Client: A tryptophan stands out at this site on the target, a bacterial adenylate/guanylate cyclase domain-containing protein. Here are the sequences.

Target: MSVRGLAAPGGAGRETTGAGAIAFTDIVGFTELTELHGDDAALALVDRQTSLTREVLPPASRIVKEIGDGLLLWFDDPVDALCTALTVQEHLAESALGDELPLWVRIGVHWGAPKRRGDDLIGHDVNLASRVTGLAGPGEVLCTGAVVDALGGAAAVAGVRIEFVGATYVKGLAAPVPVHAVTRSSTP

Starting minibinder, 65 residues: MEEEEERNLEPYVKYRKEEEELVLKFYKKVAETKGSDDPKAIIKEFRKNFQESLKELRREYRRER

A model of the two together, with the target as the first chain:
């Protein structure tokens, strides 16, 4: 019988909940883009997405892995997750004025406690983040109700606007998952 | 109670599909200009018009919700 109390696994504080933001990015129209413009152009866009994302990631976050034309990201803070996602979208919109082929991505964010397998993340919460990402339109950031709950009052301080857009059913869950659109509150 | 809190995503999915069709039309237009005299200028102008069309589509669906 253990006499001393329960210690959080891993590092104190960071691991007490095991929770964090799981985000995916995905290139809109990637198959058509590849067929119309060729593999080299498509790979350049994937590399541009990765390079831009790496430049704006906060210190306590990471690119977990590259998945086809998109990225899996981890953040330990919901404000960091949403603000980084919005910054990526803003920078992509600005770069669309250049000579390079424009890049539109969809981004989805969920808050949960995935299992870790080495550097990778696995489990239901990862699958949910992926599904929410598939619902986003070009240039959009969507998040689940779990992210909104994790934000609490911080959305106003962070300057983000959260708008409920509906709920989706996910295999294995009895209740539908609320989905919200995320924008900067300073620009209507 | 649950029915009132649950919002059907079908209108949102329709909106998203229309936006994706605009992106596909854009990539097709860019491919069509590869042999033109000044494809960069054509693409730059079409890109601007495309972004405005995307914003208008989003305004339209907000008004109809």
């Amino acid at each position: 019988m253990s006499v001393r109390g329960l210690a959080a696994p891993g590092g104190a504080g960071r691991e007490t909940t095991g929770a964090g933001a799981i985000a995916f990015t995905d290139i809109v129209g990637f198959t058509e883009l590849t067929e119309l413009h060729g593999d080299d152009a498509a790979l350049a866009l994937v590399d541009r997405q990765t390079s831009l994302t790496r430049e704006v990631l906060p210190p306590a976050s990471r690119i977990v892995k590259e998945i086809g034309d998109g990225l899996l990201l981890w953040f330990d803070d919901p404000v960091d997750a949403l603000c980084t996602a919005l910054t990526v979208q803003e920078h992509l919109a600005e770069s669309a004025l250049g000579d390079e082929l424009p890049l539109w991505v969809r981004i989805g964010v969920h808050w949960g406690a995935p299992k870790r397998r080495g550097d990778d993340l696995i489990g239901h919460d990862v699958n949910l983040a992926s599904r929410v990402t598939g619902l986003a339109g070009p240039g959009e950031v969507l998040c689940t109700g779990a992210v909104v709950d994790a934000l609490g009052g911080a959305a106003a301080v962070a300057g983000v606007r959260i708008e409920f857009v509906g709920a989706t059913y996910v295999k294995g869950l009895a209740a539908p998952v609320p989905v919200h659109a995320v924008t900067r509150s300073s620009t209507p | 109670m649950e029915e009132e809190e649950e919002r059907n995503l079908e209108p949102y999915v329709k909106y998203r599909k229309e936006e994706e069709e605009l992106v596909l039309k854009f990539y097709k237009k860019v491919a069509e200009t590869k042999g033109s005299d000044d494809p960069k200028a054509i693409i730059k102008e079409f890109r601007k018009n495309f972004q405005e069309s995307l914003k208008e589509l989003r305004r339209e669906y907000r008004r109809e919700r």

How does the binder meet that tryptophan?

Consultant: It is target W104, and both binder helices lie against it. The first helix also reaches target L33, P138 and V165, while the binder's opening loop runs beside target F164 to Y169. Every structure and binding effect we discuss comes from prediction, with nothing measured.

Client: Start with the binder mutation E5W. Is predicted binding preserved, improved or reduced?

Consultant: Preserved. E5, in the opening loop, only grazes target F164. The tryptophan rests on target P176, but binder E6 loses its packing on target Y169, and binder R7 its backbone hydrogen bond to target A167. Those changes may cancel. The starting sequence remains the best design so far.

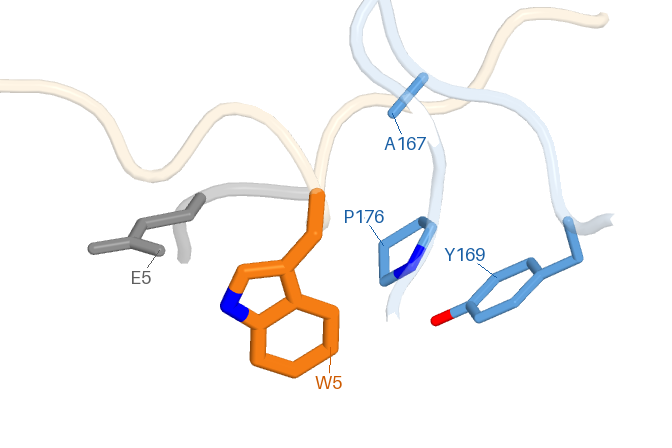
E5W near target A167, Y169 and P176, with the old binder overlaid on the new pose, the old side chain gray, the new one orange and target residues blue. Each close-up shows one of several predicted models, with close polar atoms joined by dashes; the text counts only contacts that most of the models share.

Client: Does K40Y send predicted binding up, down or leave it flat?

Consultant: Flat. In the second helix, K40 forms a salt bridge with target D99. Tyrosine hydrogen-bonds to that aspartate instead and lies against target G98, apparently an even trade. We keep lysine.

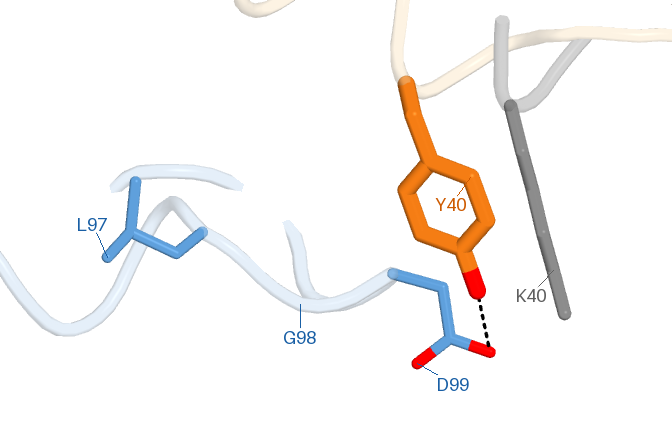
K40Y with target L97, G98 and D99.

Client: Is the R62Q candidate predicted to bind worse than the best design so far?

Consultant: No, it is equivalent, and we leave it aside. R62, late in the second helix, pairs with target E163, which neutral glutamine hardly reaches. Binder R65, already a partner of E163, now packs against it too and may cover the loss.

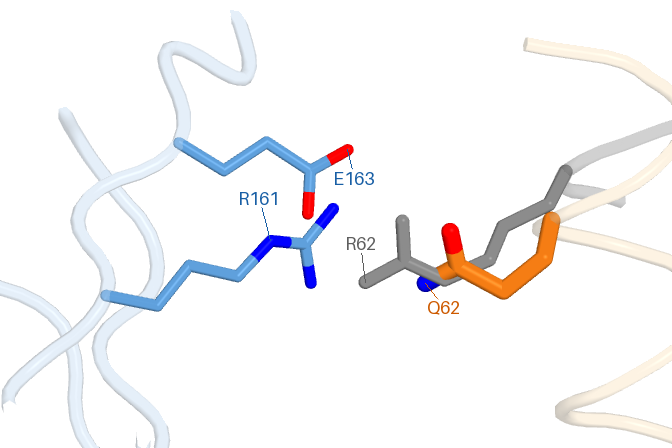
R62Q with target R161 and E163.

Client: Would switching to F50L improve predicted binding?

Consultant: No, it's a lateral move, so F50 stays. Phenylalanine and leucine both press on target W104 from the second helix, suggesting that this contact doesn't require an aromatic ring.

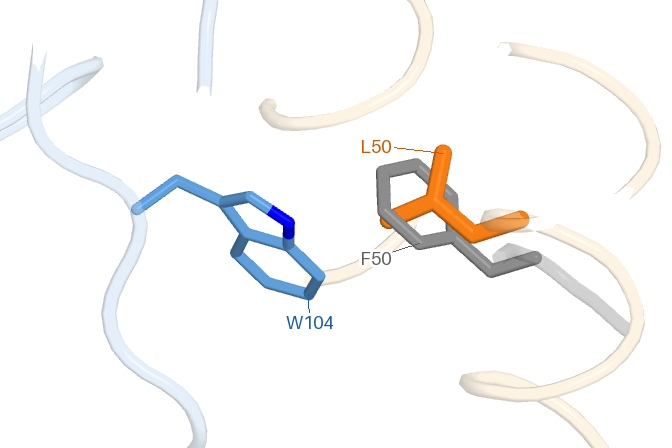
F50L with target W104.

Client: With R16K and Y27A together, is modelled binding preserved, improved or reduced?

Consultant: Preserved, and neither is adopted. Both sit in the first helix. R16 hydrogen-bonds to the target's G134 backbone and lies along L135 to G137; lysine keeps G137 and forms a salt bridge with target E140. Y27 contacts target L33, H37, L101, P102 and W104, whereas alanine retains only P102. The new salt bridge might offset that considerable loss, but this pair can't separate the effects.

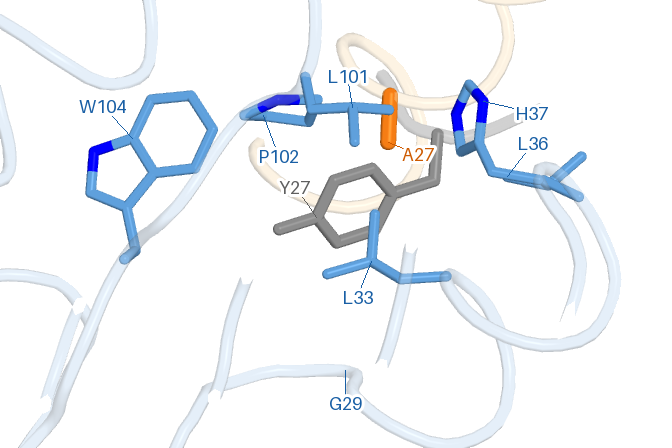
Y27A with target L33, H37, L101, P102 and W104.

Client: Up, down or flat: what is the prediction for Y12D?

Consultant: Down, so tyrosine stays. From the first helix, Y12 packs on target L142 and V165 and hydrogen-bonds to target E140. Aspartate merely brushes V165, and the binder's opening loop loses contacts too. The likely problem is that a short, acidic side chain cannot cover the hydrophobic patch and makes a poor neighbor for E140.

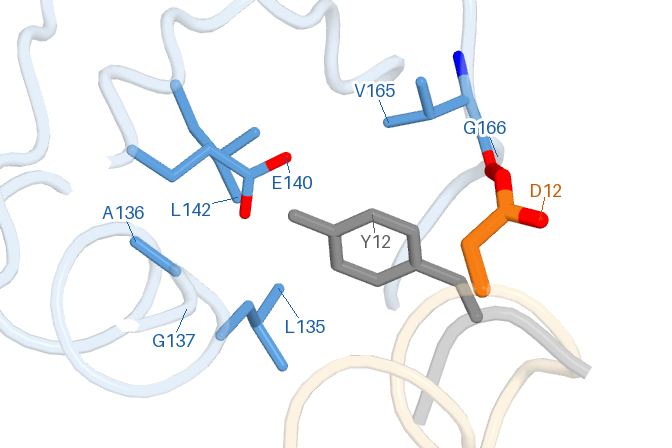
Y12D with target E140, L142 and V165.

Client: Is Y15L expected to bind worse?

Consultant: No, about the same. Neither tyrosine nor leucine at this first-helix position makes lasting contact with the target, which fits the unchanged outcome. The best design so far stands.

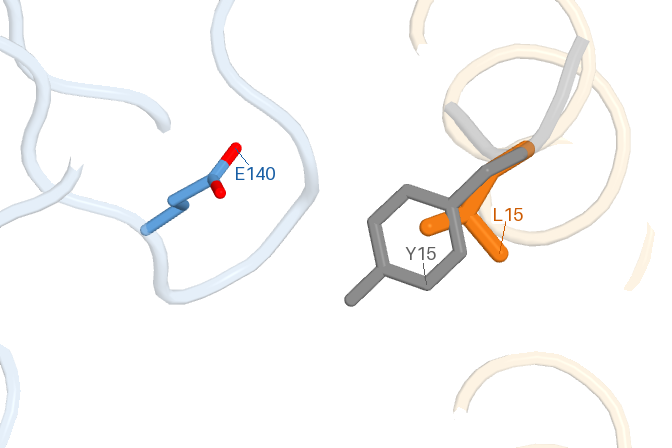
Y15L with target E140.

Client: Would moving to R16N give us better predicted binding?

Consultant: No, it's a sideways step that we don't take. Asparagine replaces arginine's hydrogen bond to the target's G134 backbone with one to the L135 backbone, and still touches G137. Arginine's length and charge both seem dispensable.

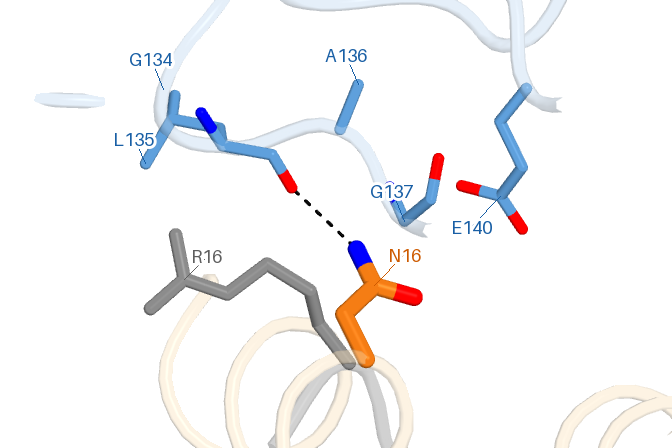
R16N with target G134, L135 and G137.

Client: Does R47Y preserve, improve or reduce computed binding?

Consultant: It improves it. R47, in the second helix, hydrogen-bonds to the target backbone at A96, G98 and E100. Tyrosine gives up those bonds and packs against target A96, L97, P102 and W104. A broad ring probably suits this largely nonpolar surface better than a flexible, charged side chain that is costly to take out of water. This becomes the best design so far, and we build on it.

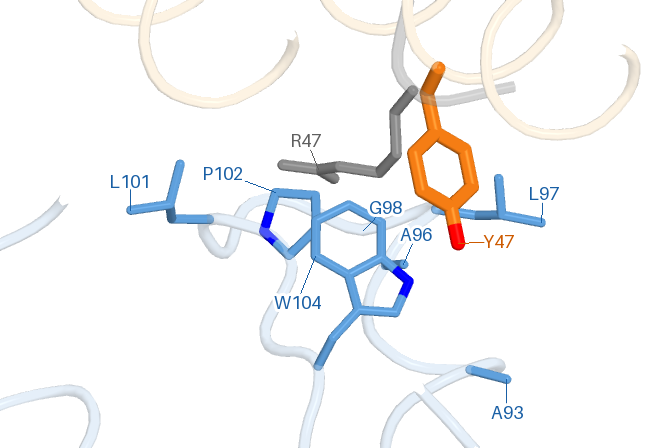
R47Y with target A96, L97, P102 and W104.

Client: Do E19D and E20K together move the prediction up, down or nowhere?

Consultant: Far down, and both are dropped. In the first helix, aspartate keeps E19's contact with target P138. E20, however, packs on target V28 and forms a salt bridge with target R106, and lysine loses the bridge and scarcely touches V28. Reversing the charge beside an arginine is the likelier culprit, though neither mutation appears alone.

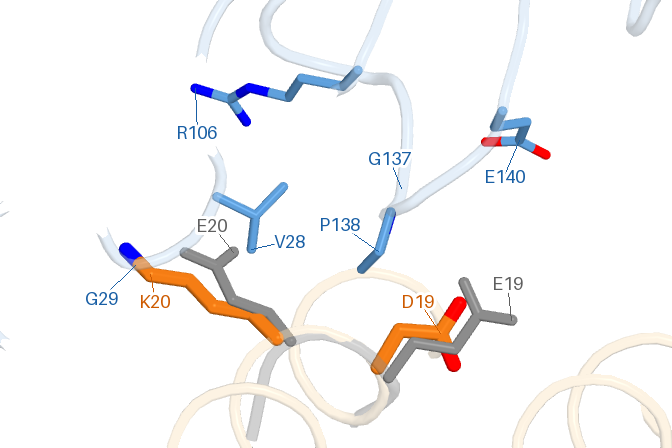
E19D and E20K with target V28, R106, P138 and E140.

Client: Is R16M worse in the predictions than the best design so far?

Consultant: No, it is comparable, so arginine stays for now. In the current model R16 packs only on target G137, and methionine touches both G137 and E140. The position evidently tolerates a nonpolar side chain too.

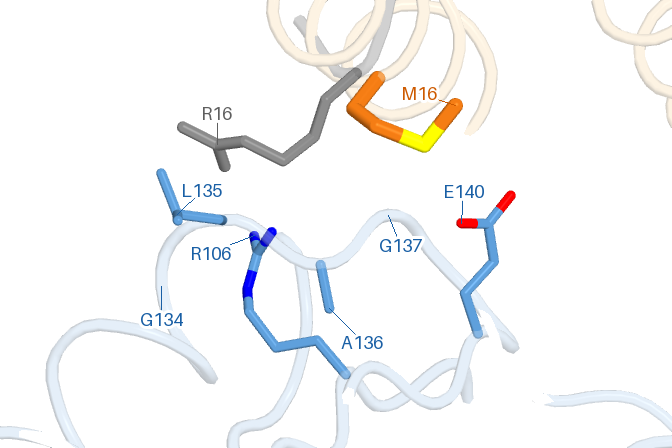
R16M with target G137 and E140.

Client: Would adopting Y12F with Y47F improve expected binding?

Consultant: No, that's a setback, and we keep both tyrosines. Each mutation removes a hydroxyl. F12 still covers target L142 and V165 and adds L135, but cannot hydrogen-bond to target E140. F47 holds target A96, L97 and W104 but loses P102. Either loss could be responsible, or both.

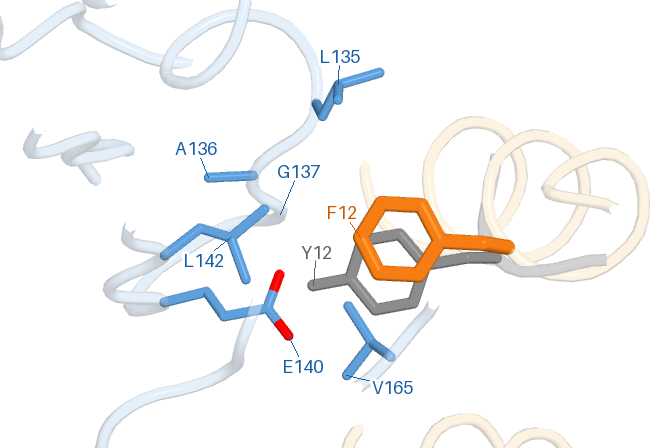
Y12F with target L135, E140, L142 and V165.

Client: Is predicted binding preserved, improved or reduced by E5Q?

Consultant: Preserved. Glutamate only skims target F164, and glutamine finds no consistent partner, so removing this loop charge seems to matter little. E5 stays.

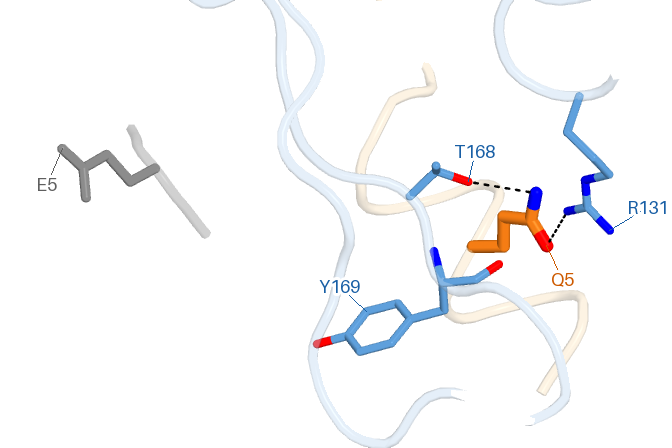
E5Q with target R131, T168 and Y169, the old binder overlaid on the new pose.

Client: Take V13M, R16L, V23Y and F26L together. Is modelled binding up, down or flat?

Consultant: Sharply down, and the candidate is discarded. All four lie in the first helix. Beforehand, V13 grazes target L135, R16 touches target G137, V23 nestles among target V28, W104 and P138, and F26 rests on target P102 and W104. Afterward the binder can't be placed reliably, so there are no new contacts to interpret. Tyrosine may be too bulky for valine's niche, but no single mutation can be blamed.

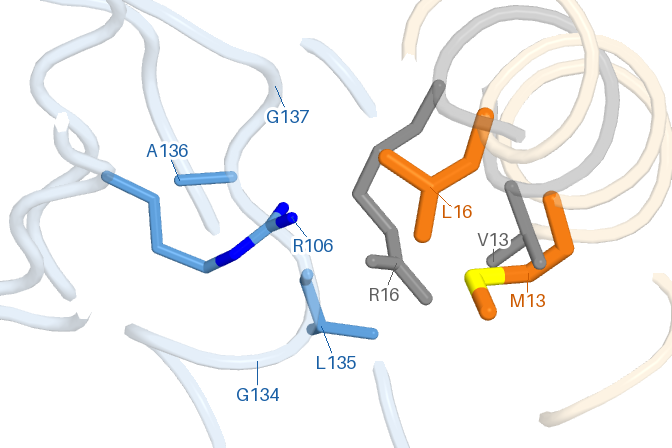
R16L and V13M with target R106, L135 and G137.

Client: Is E19L with K40Y predicted to bind worse?

Consultant: No, it comes out level, and neither is kept. Leucine retains the contact with target P138 and removes a negative charge close to target E140. Tyrosine lies against target D99 without lysine's salt bridge. Binder E20 and Y27 also lose some packing, so any relief from repulsion may be offset.

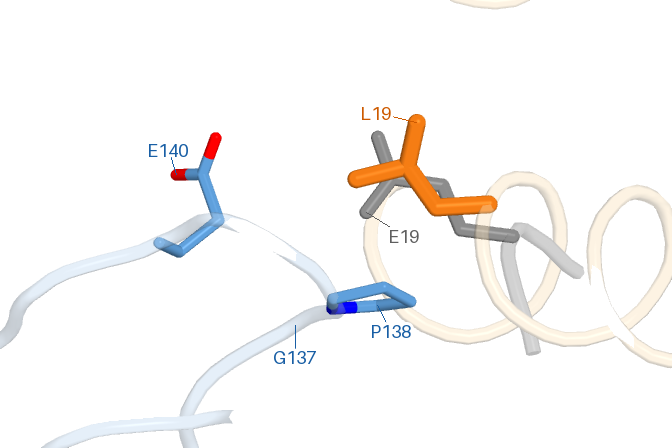
E19L with target G137, P138 and E140.

Client: Would changing to E6F with F50V improve the prediction?

Consultant: Yes, it's an improvement, and both carry forward. E6 touches target Y169 and P176 in the starting design but has no stable contact in the best design so far. Phenylalanine packs on target A167, Y169 and P176, plausibly anchoring the loop. Valine still meets target W104, while binder I43, K44 and Q51 gain contacts with target P102, L97 and W104, respectively. A smaller residue may let the second helix settle closer, but the credit belongs to the pair.

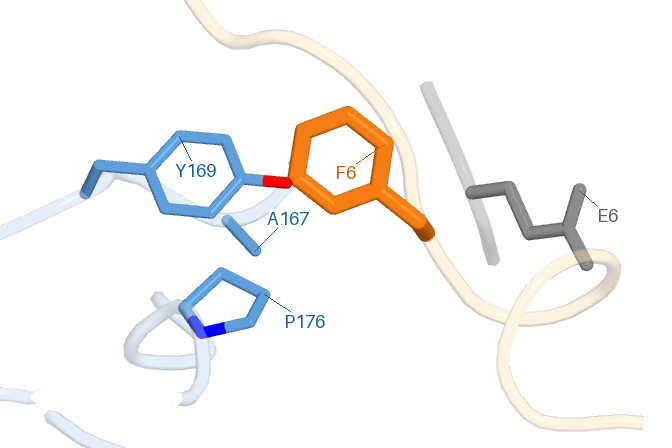
E6F with target A167, Y169 and P176.

Client: With Y15L, R16M, K25D and V30A combined, is predicted binding preserved, improved or reduced?

Consultant: Improved, and all four first-helix mutations are kept. Positions 15 and 25 have no persistent target contact before or after. Methionine packs on target A136 and G137, giving up arginine's hydrogen bond to the G134 backbone, which this parent's model shows. Alanine only brushes target H37 and L101, where valine packs. These contacts don't explain the gain, and Y15L and R16M each make no clear difference alone in earlier designs.

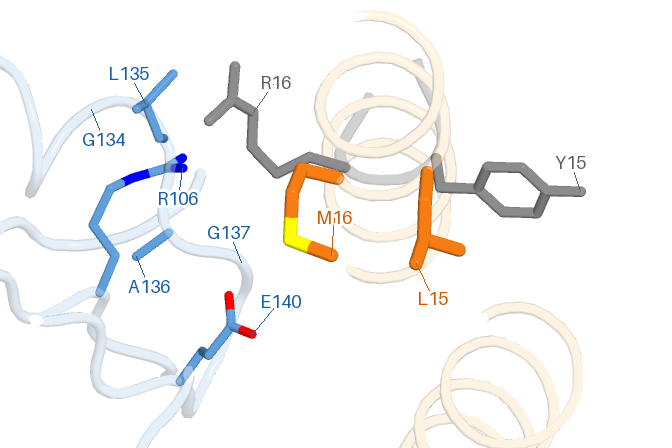
R16M and Y15L with target G134, A136, G137 and E140.

Client: Which design is best overall?

Consultant: That last candidate, carrying E6F, Y15L, R16M, K25D, V30A, R47Y and F50V. It is predicted to bind far better than the start, with a confidently modelled interface.

Final sequence: MEEEEFRNLEPYVKLMKEEEELVLDFYKKAAETKGSDDPKAIIKEFYKNVQESLKELRREYRRER

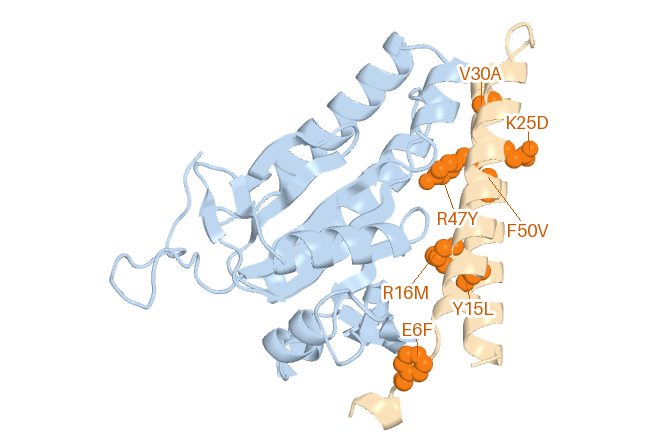
The final complex, with the target pale blue, the binder pale orange and side chains that differ from the start as orange spheres.

Client: What does this target want from a binder?

Consultant: The predictions favor nonpolar packing around target W104 and P102. Binder Y47 has the clearest support, with V23, F26 and Y27 contributing from the other helix, although Y27 can be lost when R16K accompanies it. A smaller hydrophobic residue suffices at binder position 50.

Further along, they favor tyrosine at binder position 12, covering target L142 and V165 while bonding to E140, and an acidic residue at position 20, facing target R106. In the opening loop, binder R7 and L9 follow the target's strand, and F6, introduced alongside V50, covers target Y169 and P176. Binder positions 5, 15, 16, 40 and 62 look more forgiving.

Avoid aspartate at position 12 and the combinations predicted to weaken binding: E19D with E20K, removing both hydroxyls at 12 and 47, and changing V13, R16, V23 and F26 together as that candidate does.